# Designing a minibinder against a phage gp6-like connector protein

The target was the phage gp6-like head-tail connector protein from Alphaproteobacteria bacterium.

Target sequence: MKTQLISMAVQLPVLLSEARDFLKISHQDEGALIASYIRAATTACETFTARKLISQQWQLTLNNWRGDGPEGVIQIPLSPLLSIDKIEVWTTGAFQVIAPANYLLDNVSYLAKIVPQTGYQWPEPETDVAGISITVSAGFGDSQNDVPPDIRLGLLHWLAAAYDGGQMADNQAVLMAEKLWQPYRRLAL

Starting binder sequence: QEESKRSEALRDFYQYVIDLVMSRMQEIRAALSEAEKRADEDGDESDEEFIRELRAQLKMLEVQLQEARQEMNEFLRLLAALERSQ

Structure prediction before any mutation:
Amino acid sequence: MKTQLISMAVQLPVLLSEARDFLKISHQDEGALIASYIRAATTACETFTARKLISQQWQLTLNNWRGDGPEGVIQIPLSPLLSIDKIEVWTTGAFQVIAPANYLLDNVSYLAKIVPQTGYQWPEPETDVAGISITVSAGFGDSQNDVPPDIRLGLLHWLAAAYDGGQMADNQAVLMAEKLWQPYRRLAL
Amino acid sequence: QEESKRSEALRDFYQYVIDLVMSRMQEIRAALSEAEKRADEDGDESDEEFIRELRAQLKMLEVQLQEARQEMNEFLRLLAALERSQ
């Protein structure tokens, strides 16, 4: 399974104005730099939790339906999984969209799964490589308000540590951020 | 001077994020190796499912590492542009 980002998050999970207010900045300068602080904090949170914050589209490319798991069950390594936007299979010289009525999203298990409806068989791709394309949307939602408040507060603490020029080792704001993020961690090893 | 110091700190925080992704990948690789050993010994279906989940997370972290490096490179280009305009 090859995984590729095809549509980035359209917003930051924290607004520039919110970051400025938290940092007690009264000027409107350095917008690109402040956005970079927010992006760094976002990546740290997404790494720590294994969750995407603002909704983004990903393309999953497969050669066949068999994978490593149960036959016909497709595991999606993105969380929270908002929607299966489409499933396409290469048949008769083109990608053909599979009707959504033919499959289900099992979003209850630890790893989201796409399961064919009872009695439905996936069409076999008529090419050996990359004959299956699955487009999904992952994240808490399109708006910063869809991101859990605990996650957002942690982002603010994290980016403030970076803005203040503090060291990462023993940083109380980084530790606070990670404590706020802990309940959302998918794979606590 | 203050703005330059903040820019240098953010570069260090981007490097920390890259290191965090790499450290998490190492943790999952270790857990995967142990889970594979356990599955070889008992053949439990729950061990097989756990292995698949660990492999999926490792693959996502590989993508996230590429994205984090790209973000850092874009930041370094922004920093260079700001220094030229000063």

All structures and effects on binding described here were computed, and none was tested experimentally.

1. The first mutant combined Y14F, R52E and L54K, which together seemed to hurt predicted binding. Without its hydroxyl, binder residue 14 on helix 1 lost a hydrogen bond to the backbone of target S36. On helix 2, R52 had rested against target D68, G69 and Q75, whereas E52 kept only the Q75 packing and brought a negative charge close to D68. Position 54 only grazed the target either way. Repulsion may have contributed, but the three effects could not be separated, and the starting design remained the template.

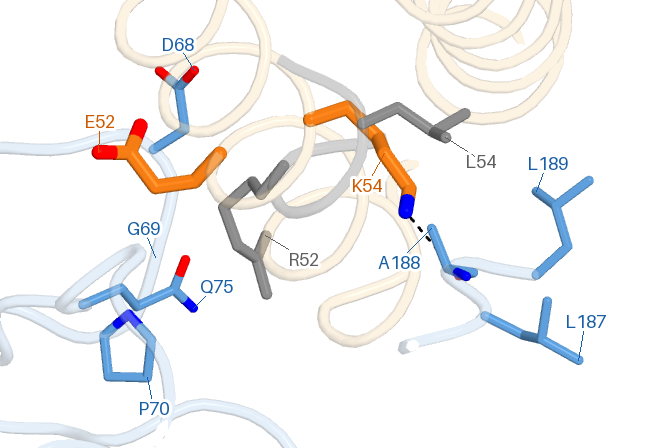
R52E and L54K near target D68, Q75 and A188, with old side chains in gray, new ones in orange and target residues in blue. Only one of the repeated predictions is pictured each time, with dashes for its possible hydrogen bonds; a bond that most other predictions lack is treated as absent in the text.

2. Engineered into the template, L10F preserved modeled binding. This helix 1 leucine lay against target S36 and Y37, and the larger ring reached L33 as well. Elsewhere contacts came and went, with binder Y14 losing its hydrogen bond to target S36. The gains and losses may have canceled out, and L10 was retained.

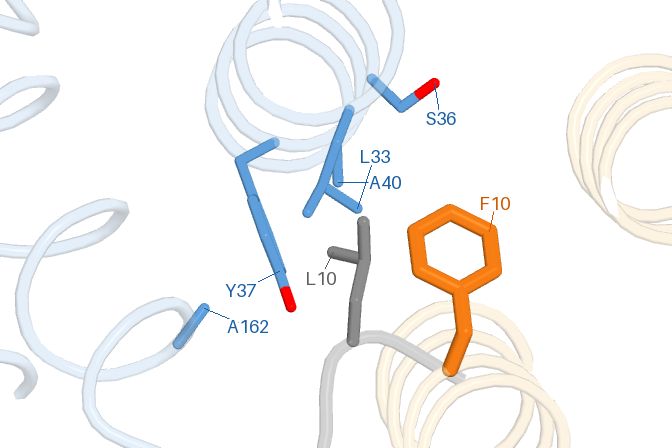
L10F beside target L33, S36 and Y37.

3. The modeled interface after F75I was plausibly as stable as before. On helix 2, F75 had leaned on target L33, while the smaller isoleucine found no lasting partner. Binder R6 picked up a contact with L33, perhaps compensating. The template was unchanged.

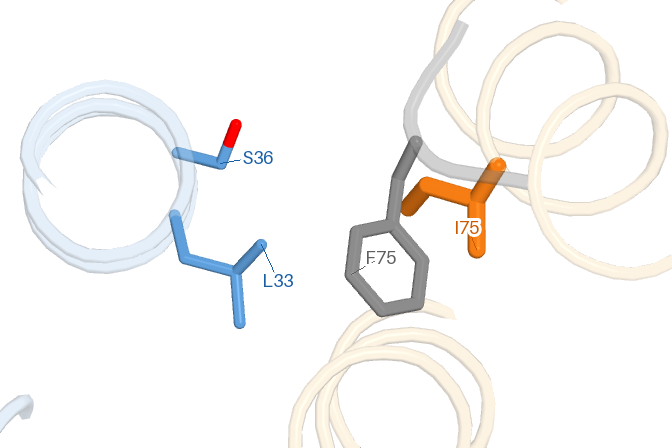
F75I with target L33 and S36.

4. With R6M, V17L and F75H, the binder's computed affinity fell. R6 had engaged target Y37 and Y163, and F75 had touched L33, but neither replacement held a steady contact. On helix 1, L17 kept valine's contact with target T43 while trading W158 for A40. Thinner packing against these aromatic and aliphatic side chains could explain the decline, though no single substitution could be blamed. All three were dropped.

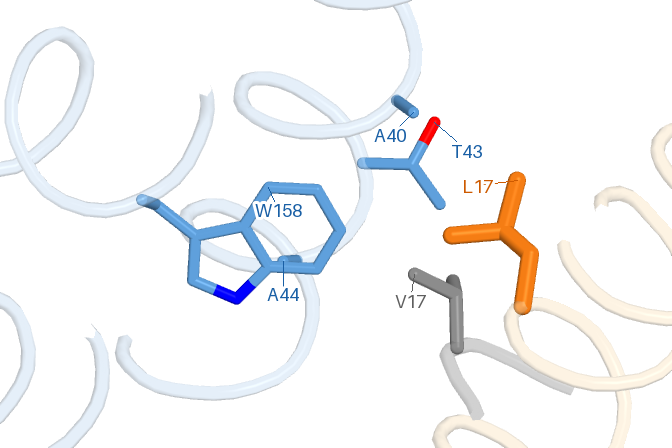
V17L among target A40, T43, A44 and W158.

5. Predicted affinity for the E3H mutant stayed about the same. Near the start of helix 1, E3 had sat close to the similarly charged target E30. Histidine removed that pairing but hardly reached E30, suggesting that the repulsion had cost little. The template kept E3.

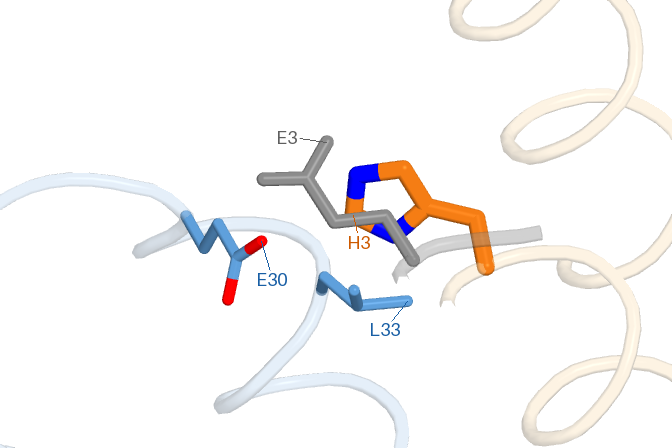
E3H near target E30 and L33.

6. Q64N seemed not to matter for predicted binding. From helix 2, Q64 had formed hydrogen bonds to target T47 and the backbone of T43. Asparagine, one methylene shorter, only brushed target T47 and K52. The contacts did not explain why losing both bonds was tolerated. Q64 stayed.

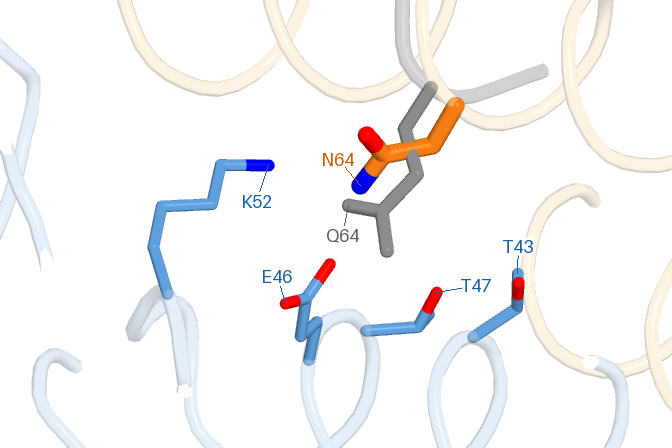
Q64N with target T43, E46, T47 and K52.

7. Introduced into the template, M60Y tightened modeled binding. On helix 2, methionine had nestled against target T3, W58, P77 and L78. Tyrosine kept L78, shifted onto E46, A50 and K52, and hydrogen-bonded to the E46 backbone. Nearby, binder Q64 gained packing with target E46 and a hydrogen bond to K52. A ring with a polar tip probably suited this site because it could both cover nonpolar surface and satisfy an exposed backbone group. This mutant became the template.

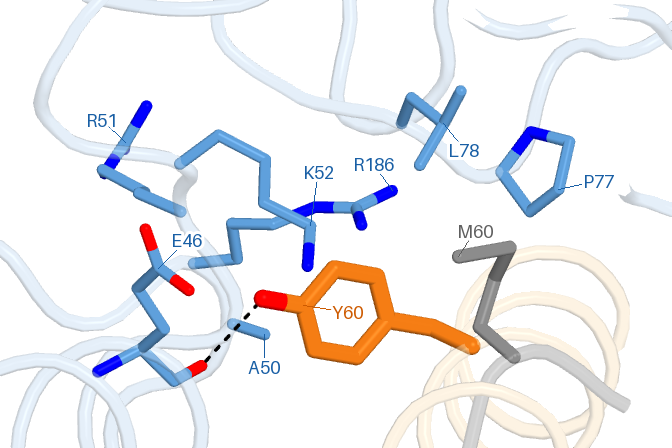
M60Y among target E46, A50, K52, P77 and L78.

8. After Y60W, the modeled interface was plausibly less stable. Tryptophan lay against target K52, P77 and L78 and bonded to the P77 backbone, but gave up E46 and A50. Binder Q64 also lost its packing with target E46 and its hydrogen bond to T47. An aromatic ring and a hydrogen bond were apparently not enough without tyrosine's particular shape and reach. Y60 was kept.

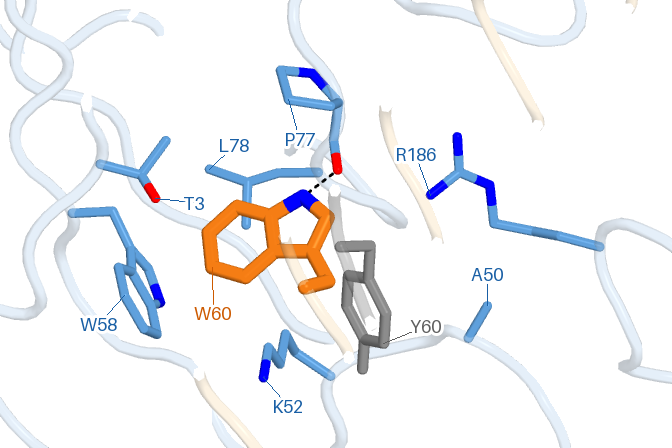
Y60W with target A50, K52, P77 and L78.

9. With A9T, K59Y and E67Q, expected affinity stayed roughly where it was. T9 on helix 1 gained a contact with target G165. On helix 2, position 59 exchanged a salt bridge to target D68 for packing and hydrogen bonds along M1, K2 and T3, plus contact with P77. Position 67 swapped packing against target W58 for a hydrogen bond to K52. The new contacts may only have repaid those lost, and the mutant was set aside.

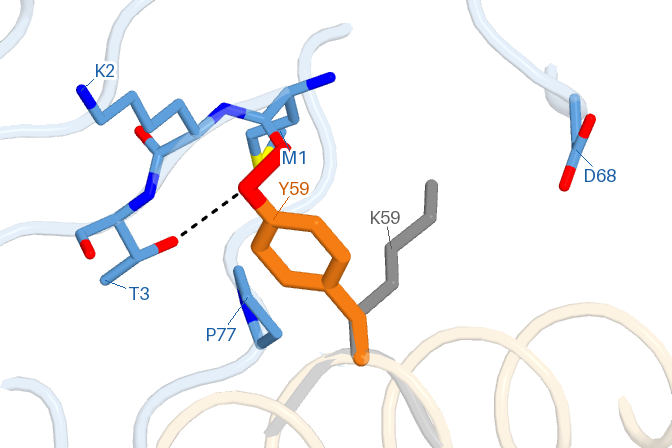
K59Y near target M1, K2, T3, D68 and P77.

10. Predicted affinity for the mutant combining K59Y, V63G and E67Q went up. Y59 again gave up the salt bridge, this time settling against target M1 and P77 with a backbone hydrogen bond to T3. Binder V63 had touched target T3 and W58, whereas G63 made a backbone hydrogen bond to T3. Q67 bonded to target K52 while keeping W58, and binder R55 took over the pairing with D68. Removing the valine side chain may have let the target's N-terminal segment fit more closely. However, this mutant also lacked the previous one's A9T, so glycine's effect was not isolated. All three substitutions entered the template.

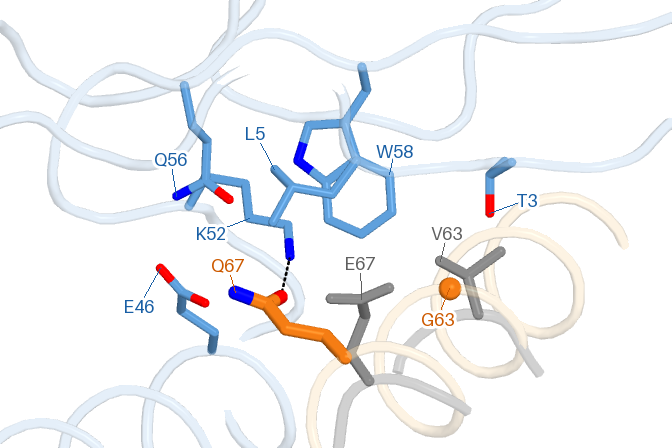
E67Q and V63G with target T3, K52 and W58.

11. R52N appeared to make little difference to computed binding. The shorter, neutral side chain kept target Q75 but no longer reached D68 or G69, while binder E53 gained a salt bridge to target R186. Arginine's length and charge therefore looked dispensable here, although the template retained it.

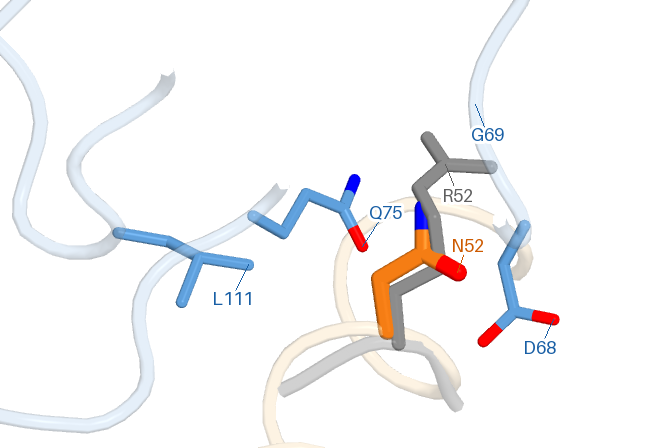
R52N beside target D68, G69 and Q75.

12. Built into the template, R24K left predicted binding about level. On helix 1, R24 had bonded to the backbone of target L187 while sitting near the positively charged R185. Lysine avoided that close approach and instead packed against L189 and bonded to its backbone. One hold on the target's C-terminal tail seemed as useful as the other, and R24 remained.

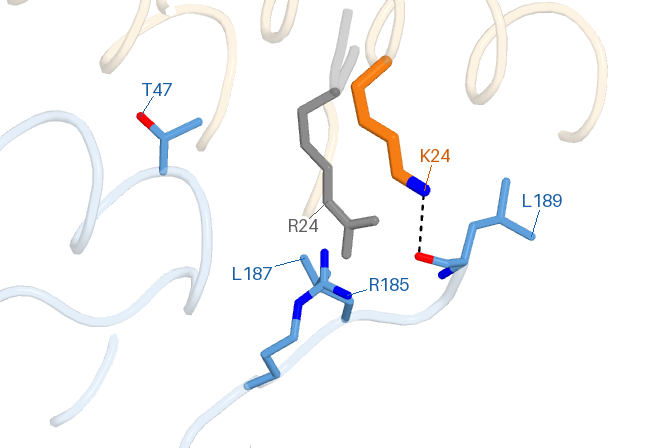
R24K near target R185, L187 and L189.

13. The interface after L20V was predicted to be about as stable as before. In this template, L20 on helix 1 only skimmed target A44, T47 and W158, and valine skimmed T47 alone. There was probably little packing to lose. The substitution was not carried forward.

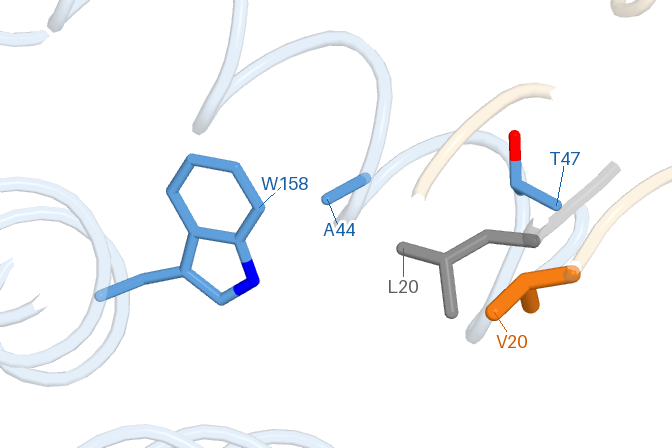
L20V with target A44, T47 and W158.

14. With F13I, the binder's modeled affinity rose. On helix 1, phenylalanine had contacted target A40, W158, A162 and M168, and isoleucine kept all but A40. Binder V17 now reached A40, while Y14 gained packing against target S36 and E27 against target L189. A smaller, branched side chain may have let the helix seat better on this hydrophobic patch. The mutant became the template.

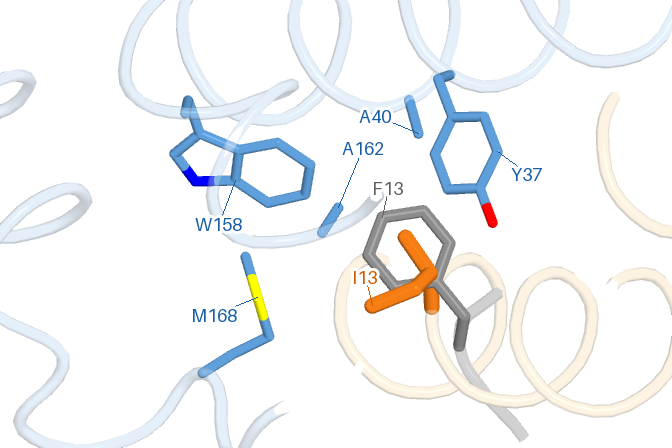
F13I among target A40, W158, A162 and M168.

15. When R52N was tried on this template, predicted affinity held about steady. Asparagine lost arginine's contact with target D68 and kept Q75, and binder E53 once more paired with target R186. That recurring salt bridge may have offset the loss. R52 again stayed.

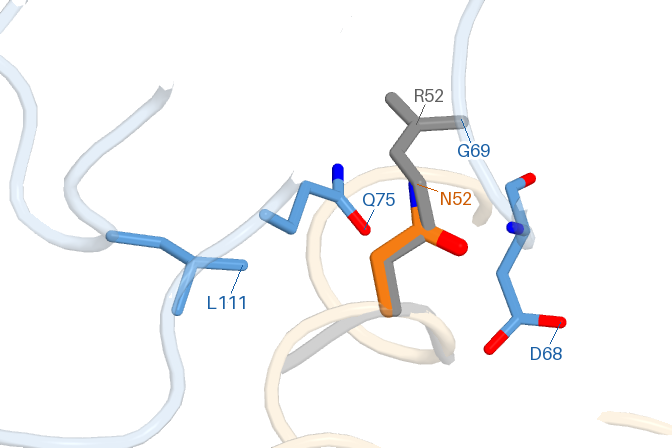
R52N with target D68, G69, Q75 and L111.

16. Y14L seemed to have little effect on modeled binding. Tyrosine had rested on target S36 and A40 and bonded to the S36 backbone, whereas leucine made only glancing contact with A40. Among other shifts, binder I13 reached target Y37 and binder E71 formed a salt bridge with target R39, possibly making up the difference. The tyrosine hydroxyl looked unnecessary in this setting, but the template was left as it was.

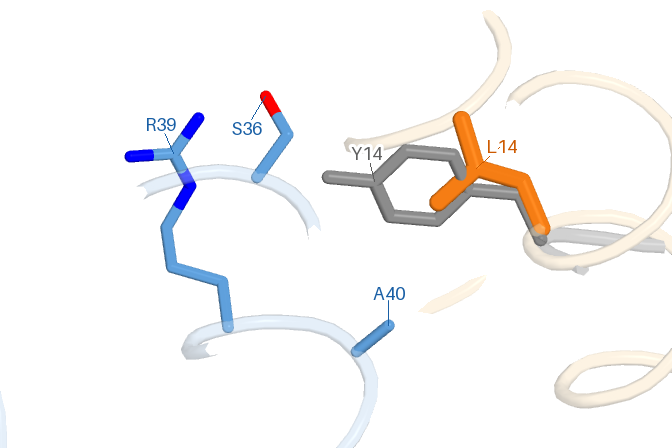
Y14L beside target S36, R39 and A40.

The best design overall was mutant 14, which carried F13I, K59Y, M60Y, V63G and E67Q. It was predicted to bind far better than the starting design, and its interface was modeled with confidence.

Final binder sequence: QEESKRSEALRDIYQYVIDLVMSRMQEIRAALSEAEKRADEDGDESDEEFIRELRAQLYYLEGQLQQARQEMNEFLRLLAALERSQ

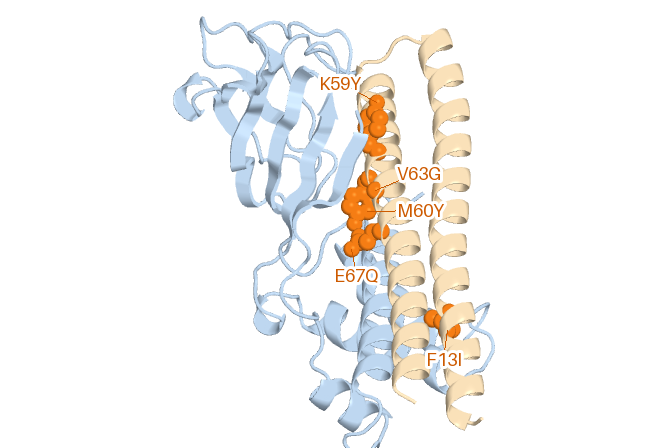
The final complex, with the target in pale blue, the binder in pale orange and side chains that differ from the start as orange spheres.

For this target, the predictions favored a binder anchored through both helices. On helix 1, they preferred isoleucine to phenylalanine at position 13, facing the hydrophobic patch of target W158, A162 and M168, with binder L10, Y16 and V17 packing alongside. On helix 2, they preferred tyrosine at position 60, where it could lie among target A50, K52 and L78 and bond to the E46 backbone. They also favored an aromatic residue at 59, glycine at 63 and a neutral amide at 67, taken as a set, to engage the target's N-terminal segment and K52.

Binder positions 3, 10, 14, 20, 24, 52, 64 and 75 each tolerated the one replacement tried there alone, even when contacts disappeared. The clearest thing to avoid was tryptophan at 60. The predictions also argued, less directly because those substitutions came in groups, against placing an acidic side chain beside target D68 or giving up several contacts with target L33, Y37, W158 and Y163 at once.